User: The target is a MoaD/ThiS family protein from the Asgard group.

Target sequence: MLIRFKSFGPLRRLLTTSELTLEMPEDATVNDVIHTIIESSGSDARQLLYDSGKFSGNFIVLVNKTDVDRLDGLNTRLSPGDQVIVLPHVQGG

Starting binder: QPESLFESREEFEDFVQALRDAIANVIEQAGEMSPEDALREIRRLLRQIPNAIEDFARRLRAKAQQ

Structure prediction before any mutation:
Amino acid sequence: MLIRFKSFGPLRRLLTTSELTLEMPEDATVNDVIHTIIESSGSDARQLLYDSGKFSGNFIVLVNKTDVDRLDGLNTRLSPGDQVIVLPHVQGG
Amino acid sequence: QPESLFESREEFEDFVQALRDAIANVIEQAGEMSPEDALREIRRLLRQIPNAIEDFARRLRAKAQQ
Repeated sequence: MLIRFKSFGPLRRLLTTSELTLEMPEDATVNDVIHTIIESSGSDARQLLYDSGKFSGNFIVLVNKTDVDRLDGLNTRLSPGDQVIVLPHVQGG
Repeated sequence: QPESLFESREEFEDFVQALRDAIANVIEQAGEMSPEDALREIRRLLRQIPNAIEDFARRLRAKAQQ
């Protein structure tokens, strides 16, 4: 199935584009998408997205405009044509 | 360290739009949430917009001084 992935800030710069189309297995989760991004982008993407072996709290992850915290977290299952967006938290001044 | 999270006006505008869309999504689904949970999520997402505006304004000021 085809999944759209969109990113911003440091992750977008590592990916060299704002949006990607990923071919994923039919039973793929958000976590599978994140691991695919890390495998394609290398250790720098992993270091951005993970902190001490846990997915960083410095990101908001959306599936079709819904924060995964309101779903099954990173275990949220995807459907064909879904959009996954990773937004960095912006530090306040 | 970059002076802004965003490299372009287009990236900034897309970021803000993604936040606006997420907020609208909470509002559309508020009947399926407790009022307190819906307000907490709206506040959390709304807080990111002024922060993004301030971040991008720093970039515009830095460019104007060059």

All structures and outcomes here are computed predictions, with no experimental confirmation.

What do Glu11Tyr, Ala18Val and Asp21Glu do to the binder?

Advisor: Computed binding goes down sharply. In the binder's first helix, Glu11 hydrogen-bonds to the backbone of target Gly9 and forms a salt bridge with target Arg13. Tyrosine gives up both, though it hydrogen-bonds to target Arg12. That loss may outweigh Val18's wider hydrophobic contact and Glu21's new salt bridge with target Lys65. The starting design remains the parent.

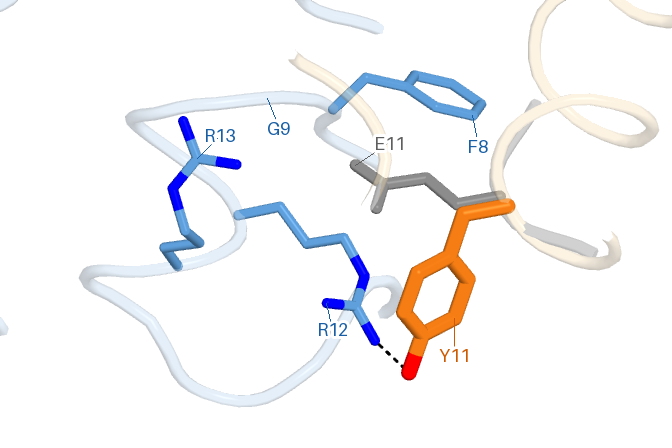
Glu11Tyr, with the old side chain in gray, the new one in orange, and target Phe8, Gly9, Arg12 and Arg13 in blue. In every panel, a dashed line is a polar contact in that particular model; some don't hold up in repeat predictions, and the text doesn't count them.

User: What about Phe6Met, Phe15Leu and Ala52Ile?

Advisor: These are expected to hurt badly, so the parent stays. Binder Phe15, in the first helix, lies against target Phe8, Leu87, Pro88 and Val90. The smaller leucine no longer reaches Val90, suggesting that this hydrophobic patch suits an aromatic ring. Met6 and Ile52 make no lasting contact, and the binder's N-terminal loop loses contacts with target Pro10 and Arg13.

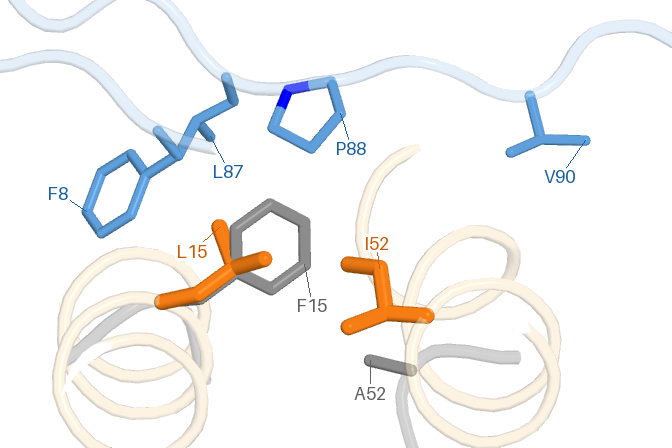
Phe15Leu and Ala52Ile beside target Phe8, Leu87, Pro88 and Val90.

User: And Leu5Val, Phe15Tyr and Leu45Lys?

Advisor: The modelled interface improves, and this design becomes the parent. Tyr15 keeps the ring's hydrophobic contacts and adds a hydrogen bond to the backbone of target Pro88. In the second helix, Leu45 only grazes target Ile60, whereas Lys45 rests against it and forms a salt bridge with target Asp67. Val5 trades packing against target Gly9, Pro10 and Pro88 for Val90, keeping its backbone hydrogen bond to target Arg13. The added polar pairings plausibly drive the gain, though no substitution can be credited alone.

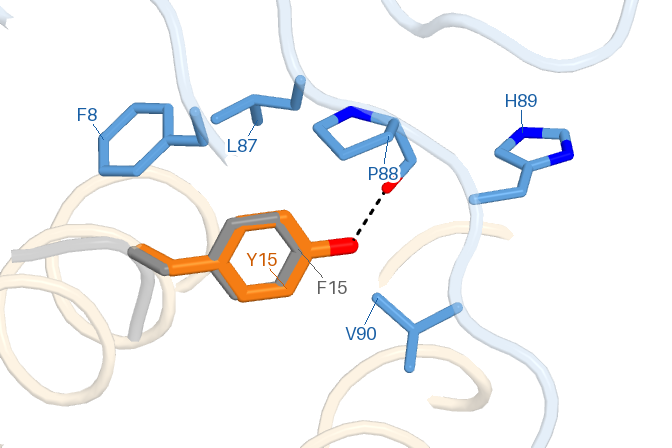
Phe15Tyr among target Phe8, Leu87, Pro88, His89 and Val90.

User: How do Leu19Phe, Ala22Asp and Ala52Ile fare on that parent?

Advisor: Computed binding drops steeply, and they are set aside. Binder Leu19 touches target Leu87, a contact the bulkier phenylalanine fails to hold. Replacing Ala22, which sits against target Leu62, with aspartate gains a salt bridge to target Arg70 but puts a negative charge near target Asp67. Repulsion and lost packing may cost more than Ile52 gains against target Val90.

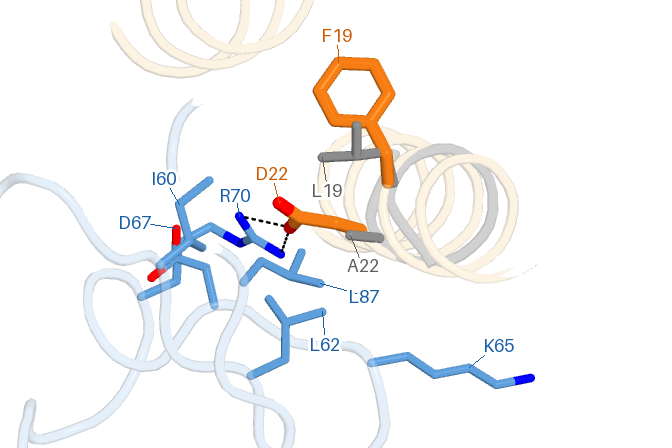
Ala22Asp and Leu19Phe with target Leu62, Asp67, Arg70 and Leu87.

User: What happens with Glu11Leu, Glu41Val and Gln48Glu?

Advisor: The modelled interface deteriorates greatly, so the parent is kept. Leu11 still touches target Arg12 but cannot reproduce glutamate's salt bridge to it or the hydrogen bond to target Gly9. Val41 removes a charge near target Asp67, yet also loses the salt bridge with target Arg70. Glu48 adds a hydrogen bond to target His89, apparently too little to offset stripping acidic partners from those arginines.

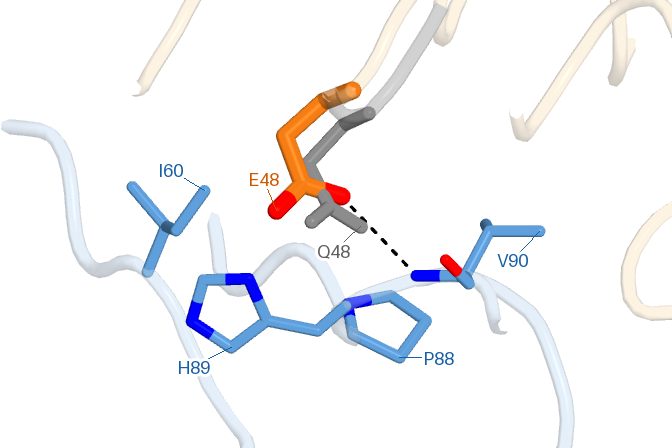
Gln48Glu near target Ile60, Pro88, His89 and Val90.

User: What of Tyr15Lys, Ala22Phe and Met33Ile?

Advisor: They are expected to hurt severely and are not kept. The binder cannot be placed reliably, so any explanation rests on the parent. Lysine removes the ring from the hydrophobic patch around target Phe8, phenylalanine may crowd target Leu62, and isoleucine changes a loop residue that leans on target Arg70.

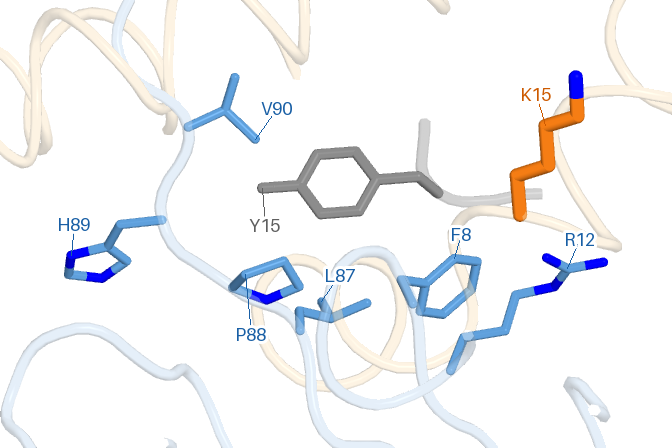
Tyr15Lys laid onto the parent's pose, with target Phe8, Leu87, Pro88 and Val90.

User: How about Glu7Gln, Gln29Pro and Gln48Lys?

Advisor: Computed binding falls far below that of the parent, which stays. No dependable bound arrangement emerges. Gln7 lacks the charge that pairs Glu7 with target Arg12, proline may distort the first helix, and lysine may not reproduce Gln48's hydrogen bond to the backbone of target Val90. Which matters most is unresolved.

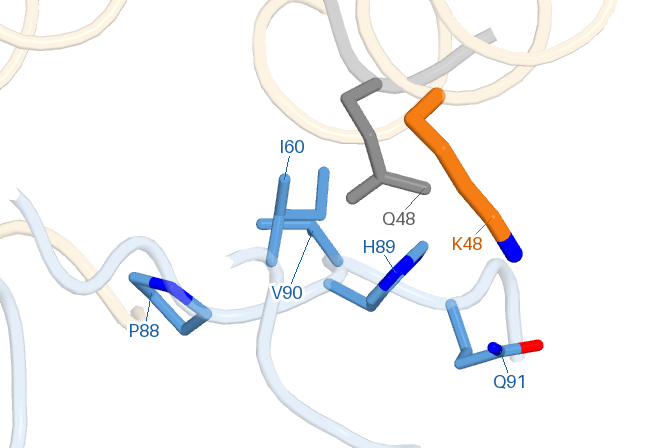
Gln48Lys alongside target Ile60, His89, Val90 and Gln91.

User: What do Tyr15Pro, Asp21Ala and Asn51Arg give?

Advisor: A large deterioration of the modelled interface, so none carries forward. The binder's position is too uncertain to read contacts from. Proline removes the aromatic ring and tends to break helices, while alanine shortens the side chain that meets target Lys65. Arginine may fit poorly where binder Asn51 lies along the target's tail, from Val90 to Gly92.

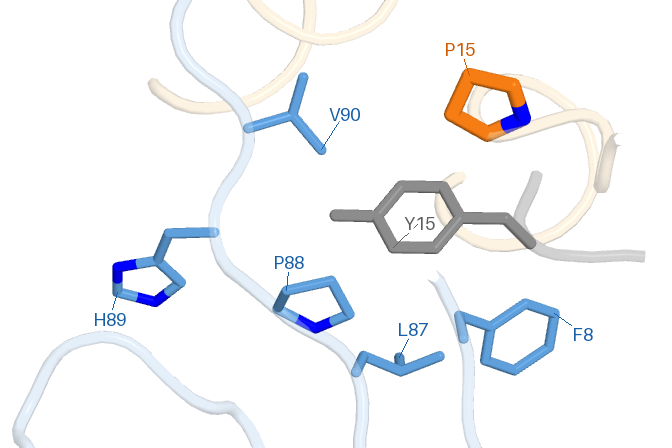
Tyr15Pro superimposed on the parent's pose, near target Phe8, Leu87, Pro88 and Val90.

User: How does a design with Ala22Leu, Val26Gln and Arg58Asn compare?

Advisor: Computed binding goes down, leaving the parent in place. Leu22 reaches beyond target Leu62 to Thr66 and Asp67, but binder Leu19 loses target Leu87 and binder Glu11 loses target Phe8, as though the extra bulk shifts the first helix. Gln26, like valine, only brushes target Arg70. The shorter Asn58 drops arginine's hydrogen bond to the backbone of target Gln91.

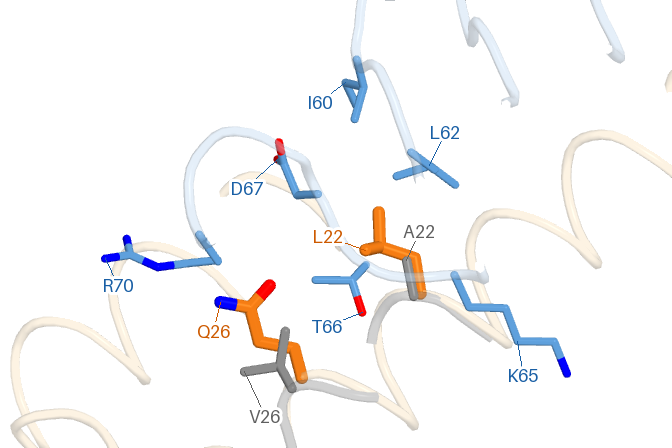
Ala22Leu and Val26Gln facing target Leu62, Thr66, Asp67 and Arg70.

User: And Glu11Lys, Asp14Arg and Tyr15Ile?

Advisor: This set is expected to hurt greatly, and the parent stands. There is no trustworthy model of the complex. In the parent, Glu11 and Asp14 pair with target Arg12 and Lys6, so reversing both charges probably turns attraction into repulsion. Isoleucine also lacks Tyr15's ring and hydroxyl.

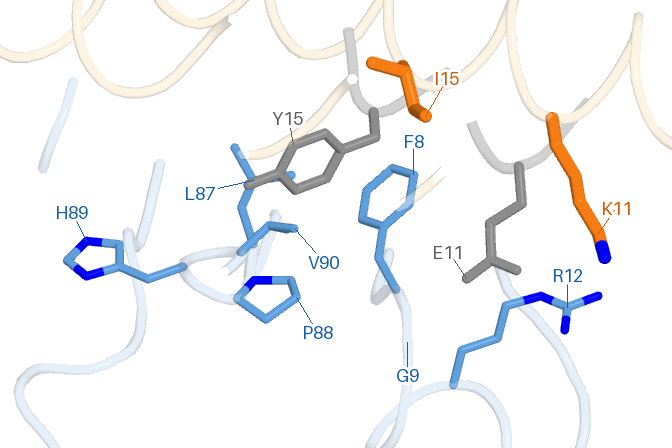
Tyr15Ile and Glu11Lys laid onto the parent's pose, with target Phe8, Arg12, Leu87 and Pro88.

User: What is the effect of Glu11Asp, Ala52Glu and Asp55Gln?

Advisor: The modelled interface deteriorates markedly, and the design is dropped. Asp11 keeps the bonds to target Gly9 and Arg12 but no longer touches target Phe8, so length may matter here as well as charge. Glu52 settles against target Val90, while binder Gln55, Val5 and Tyr15 all lose it, which may loosen the hold on the target's tail.

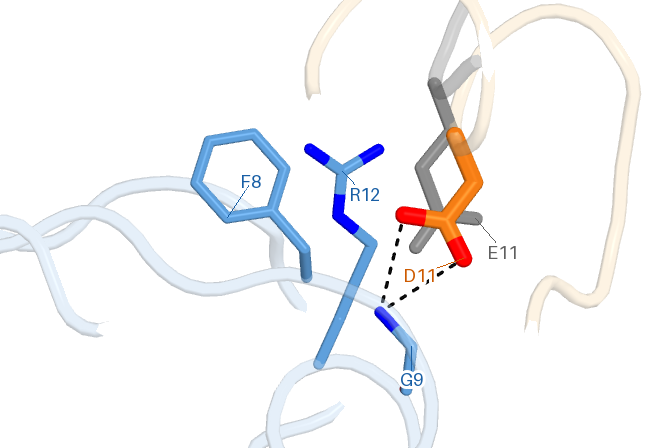
Glu11Asp next to target Phe8, Gly9 and Arg12.

User: What about Phe6Gly, Asp55Lys and Arg58Ser?

Advisor: These substitutions are expected to hurt, so the parent remains. Lys55 lies against target Val90 just as aspartate does, but Ser58 loses the hydrogen bond to target Gln91. Binder Phe6 has little contact to give up, yet glycine may make its loop more mobile, consistent with neighboring Val5 and Glu7 losing their bonds to target Arg13 and Arg12.

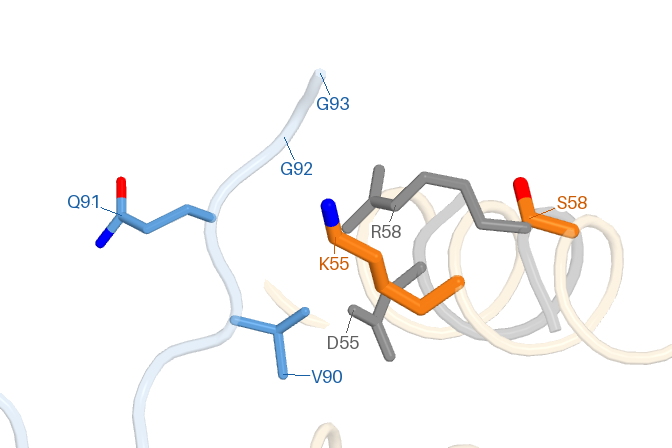
Asp55Lys and Arg58Ser along target Val90, Gln91, Gly92 and Gly93.

User: How do Val5Phe, Glu11Met and Tyr15Val fare?

Advisor: Computed binding plunges, and none is retained. The prediction cannot settle on a placement for the binder. Judging from the parent, methionine forfeits Glu11's polar bonds to target Gly9 and Arg12, and valine is probably too small to cover the patch under Tyr15. Phe5 adds bulk near target Val90, with unknown effect.

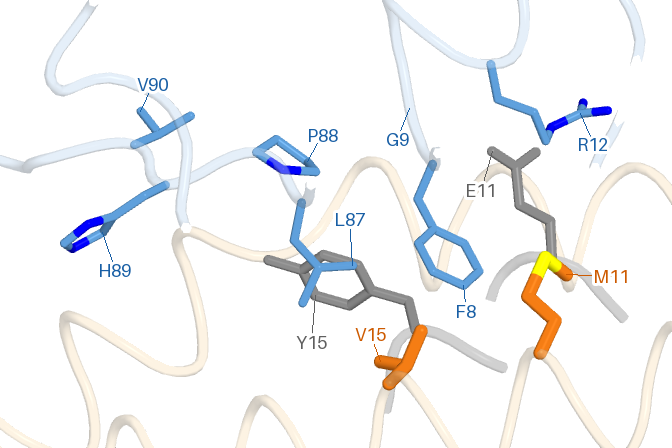
Tyr15Val and Glu11Met with target Phe8, Gly9, Arg12, Leu87 and Pro88.

User: What happens with Glu7Arg, Asp21Asn and Glu54Asp?

Advisor: Computed binding is essentially unchanged, and the parent stays. Arg7 loses the salt bridge with target Arg12 but still touches target Arg13, so an acid at this loop position seems dispensable. Asn21 preserves the contact with target Lys65, while the shorter Asp54 only skims target Gly92, where glutamate rests against it.

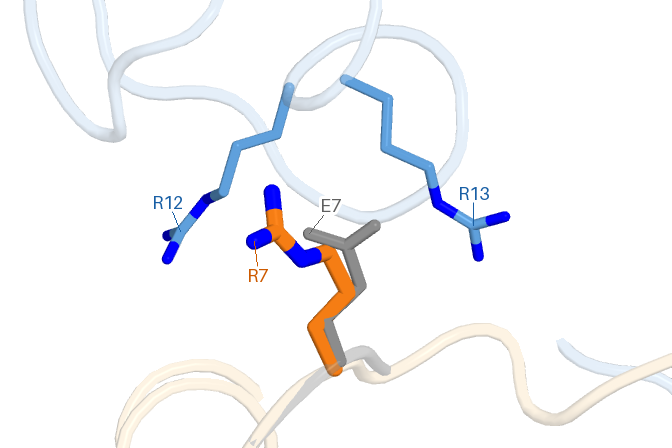
Glu7Arg beside target Arg12 and Arg13.

User: And Val5Ala, Glu7Pro and Met33Phe?

Advisor: Together they are expected to hurt considerably and are left behind. Ala5 loses valine's contact with target Val90 and its backbone hydrogen bond to target Arg13. Pro7 still touches Arg13, and Phe33 takes over methionine's contact with target Arg70. Since Arg7 is tolerated, a reshaped N-terminal loop seems a likelier cause than the missing acid.

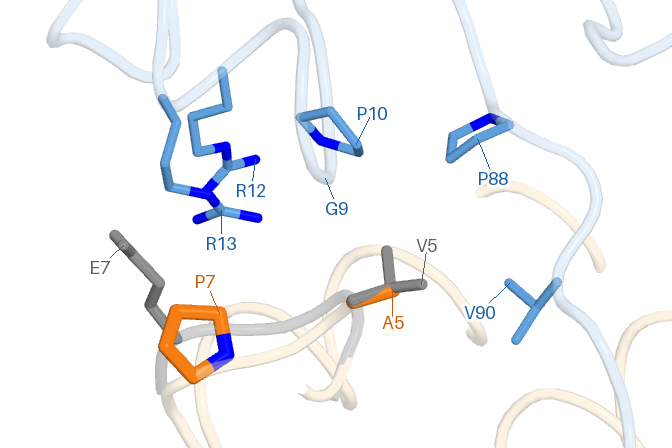
Val5Ala and Glu7Pro near target Gly9, Arg12, Arg13 and Val90.

User: What do Glu7Asp, Pro50Ala and Leu60Glu do?

Advisor: Computed binding goes up, making this design the new parent. Asp7 forms salt bridges with both target Arg12 and Arg13, whereas glutamate pairs only with Arg12. Binder positions 50 and 60 have no lasting target contact before or after, although replacing proline with alanine may steady the second helix. The gain could come from either effect, or from Glu60.

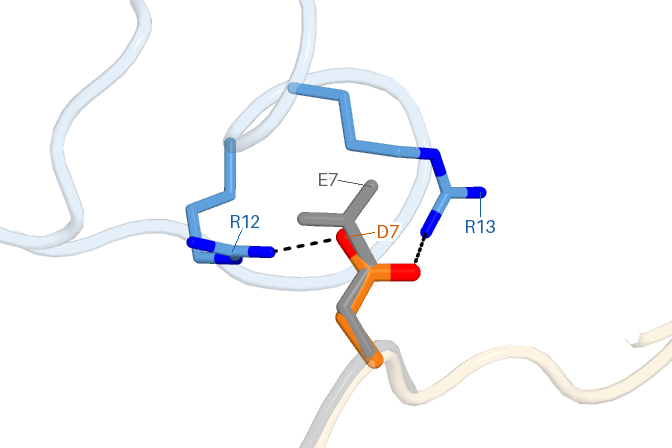
Glu7Asp with target Arg12 and Arg13.

User: How about Glu11Ser, Leu19Arg and Glu41Gln?

Advisor: The modelled interface deteriorates sharply, so the parent is kept. Ser11 hardly reaches target Phe8 and Arg12 and loses the hydrogen bond to target Gly9. Gln41 still touches target Arg70 but cannot form a salt bridge. Arg19 keeps leucine's contact with target Leu87 and adds hydrogen bonds to target Pro88 and His89, though a charge in these hydrophobic surroundings may carry its own cost.

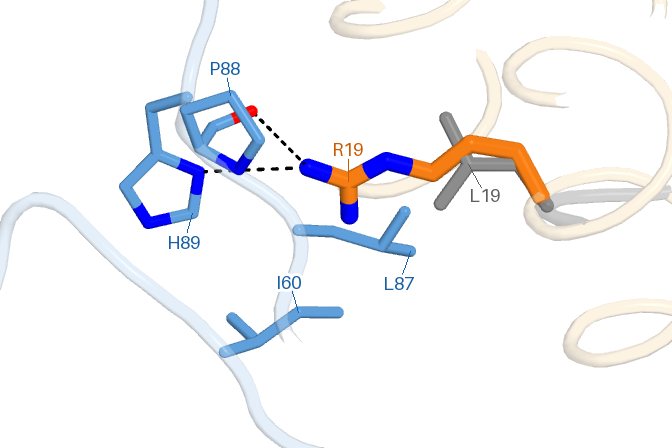
Leu19Arg among target Ile60, Leu87, Pro88 and His89.

User: What of Ala22Lys, Gln48His and Asp55Ser?

Advisor: Computed binding falls a long way, and these are discarded. His48 stays against target His89 but loses glutamine's hydrogen bond to the backbone of target Val90, and Ser55 retains little of aspartate's contact with that valine. Lys22 extends to target Asp67 without forming a salt bridge, while binder Asn25 loses its packing against target Lys65 and Thr66, again suggesting little room at position 22.

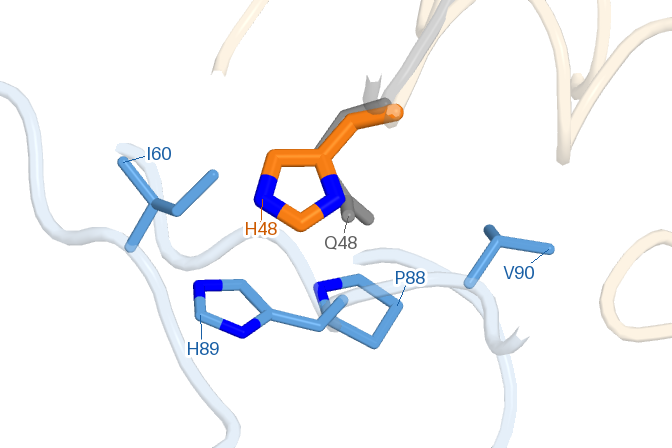
Gln48His beside target Ile60, Pro88, His89 and Val90.

User: And Ala24Gly, Gln29His and Leu46Arg?

Advisor: The modelled interface holds about level, so the parent stays. Binder positions 24 and 46 make no persistent target contact in either design. His29 gives up glutamine's hydrogen bond to target Arg70, which suggests that this bond contributes little.

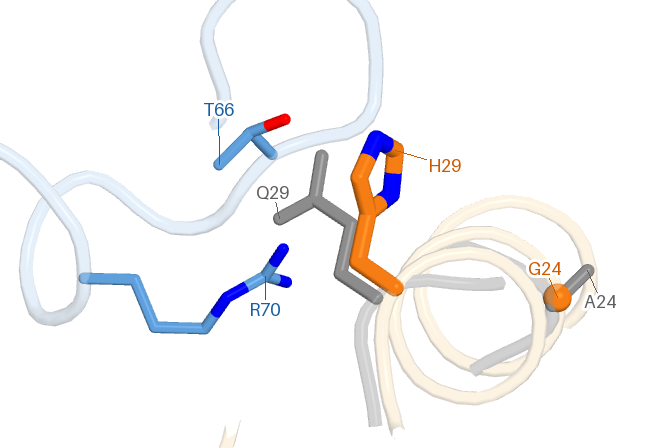
Gln29His and Ala24Gly with target Thr66 and Arg70.

User: Which design is best overall, and what does this target want from a binder?

Advisor: The best carries Leu5Val, Glu7Asp, Phe15Tyr, Leu45Lys, Pro50Ala and Leu60Glu. Its interface is predicted with confidence, and its computed binding is far better than that of the starting design.

Final binder: QPESVFDSREEFEDYVQALRDAIANVIEQAGEMSPEDALREIRRKLRQIANAIEDFARRERAKAQQ

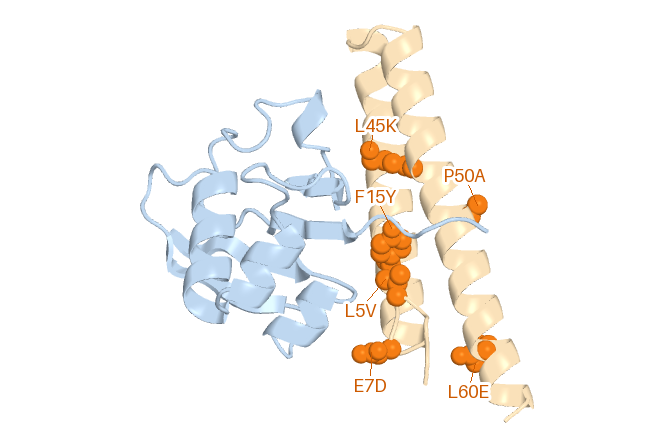
The whole final complex, with the target pale blue, the binder pale orange, and side chains that differ from the start as orange spheres.

Because the substitutions come in groups, preferences at single positions are inferences. The predictions favor an aromatic ring at binder position 15 against target Phe8, Leu87, Pro88 and Val90, with tyrosine adding a hydrogen bond to the target's backbone. Nearby, they favor leucine at 19 and a small alanine at 22.

Around that center, they favor complementary charges: binder Asp7 and Glu11 by target Arg12 and Arg13, Asp14 with target Lys6, Glu41 with target Arg70, and Lys45 with target Asp67. Glutamate at 11 both touches target Phe8 and hydrogen-bonds to target Gly9. Binder Gln48 and Asn51 hold the backbone of target Val90 through their amide side chains, while binder Val5 and Asp55 rest against it.

Binder positions 7, 21, 29 and 54 appear to tolerate some polar replacements. The predictions disfavor losing the ring at 15, replacing Glu11, enlarging residues 19 or 22, removing the acid at 41, and putting proline in the helices.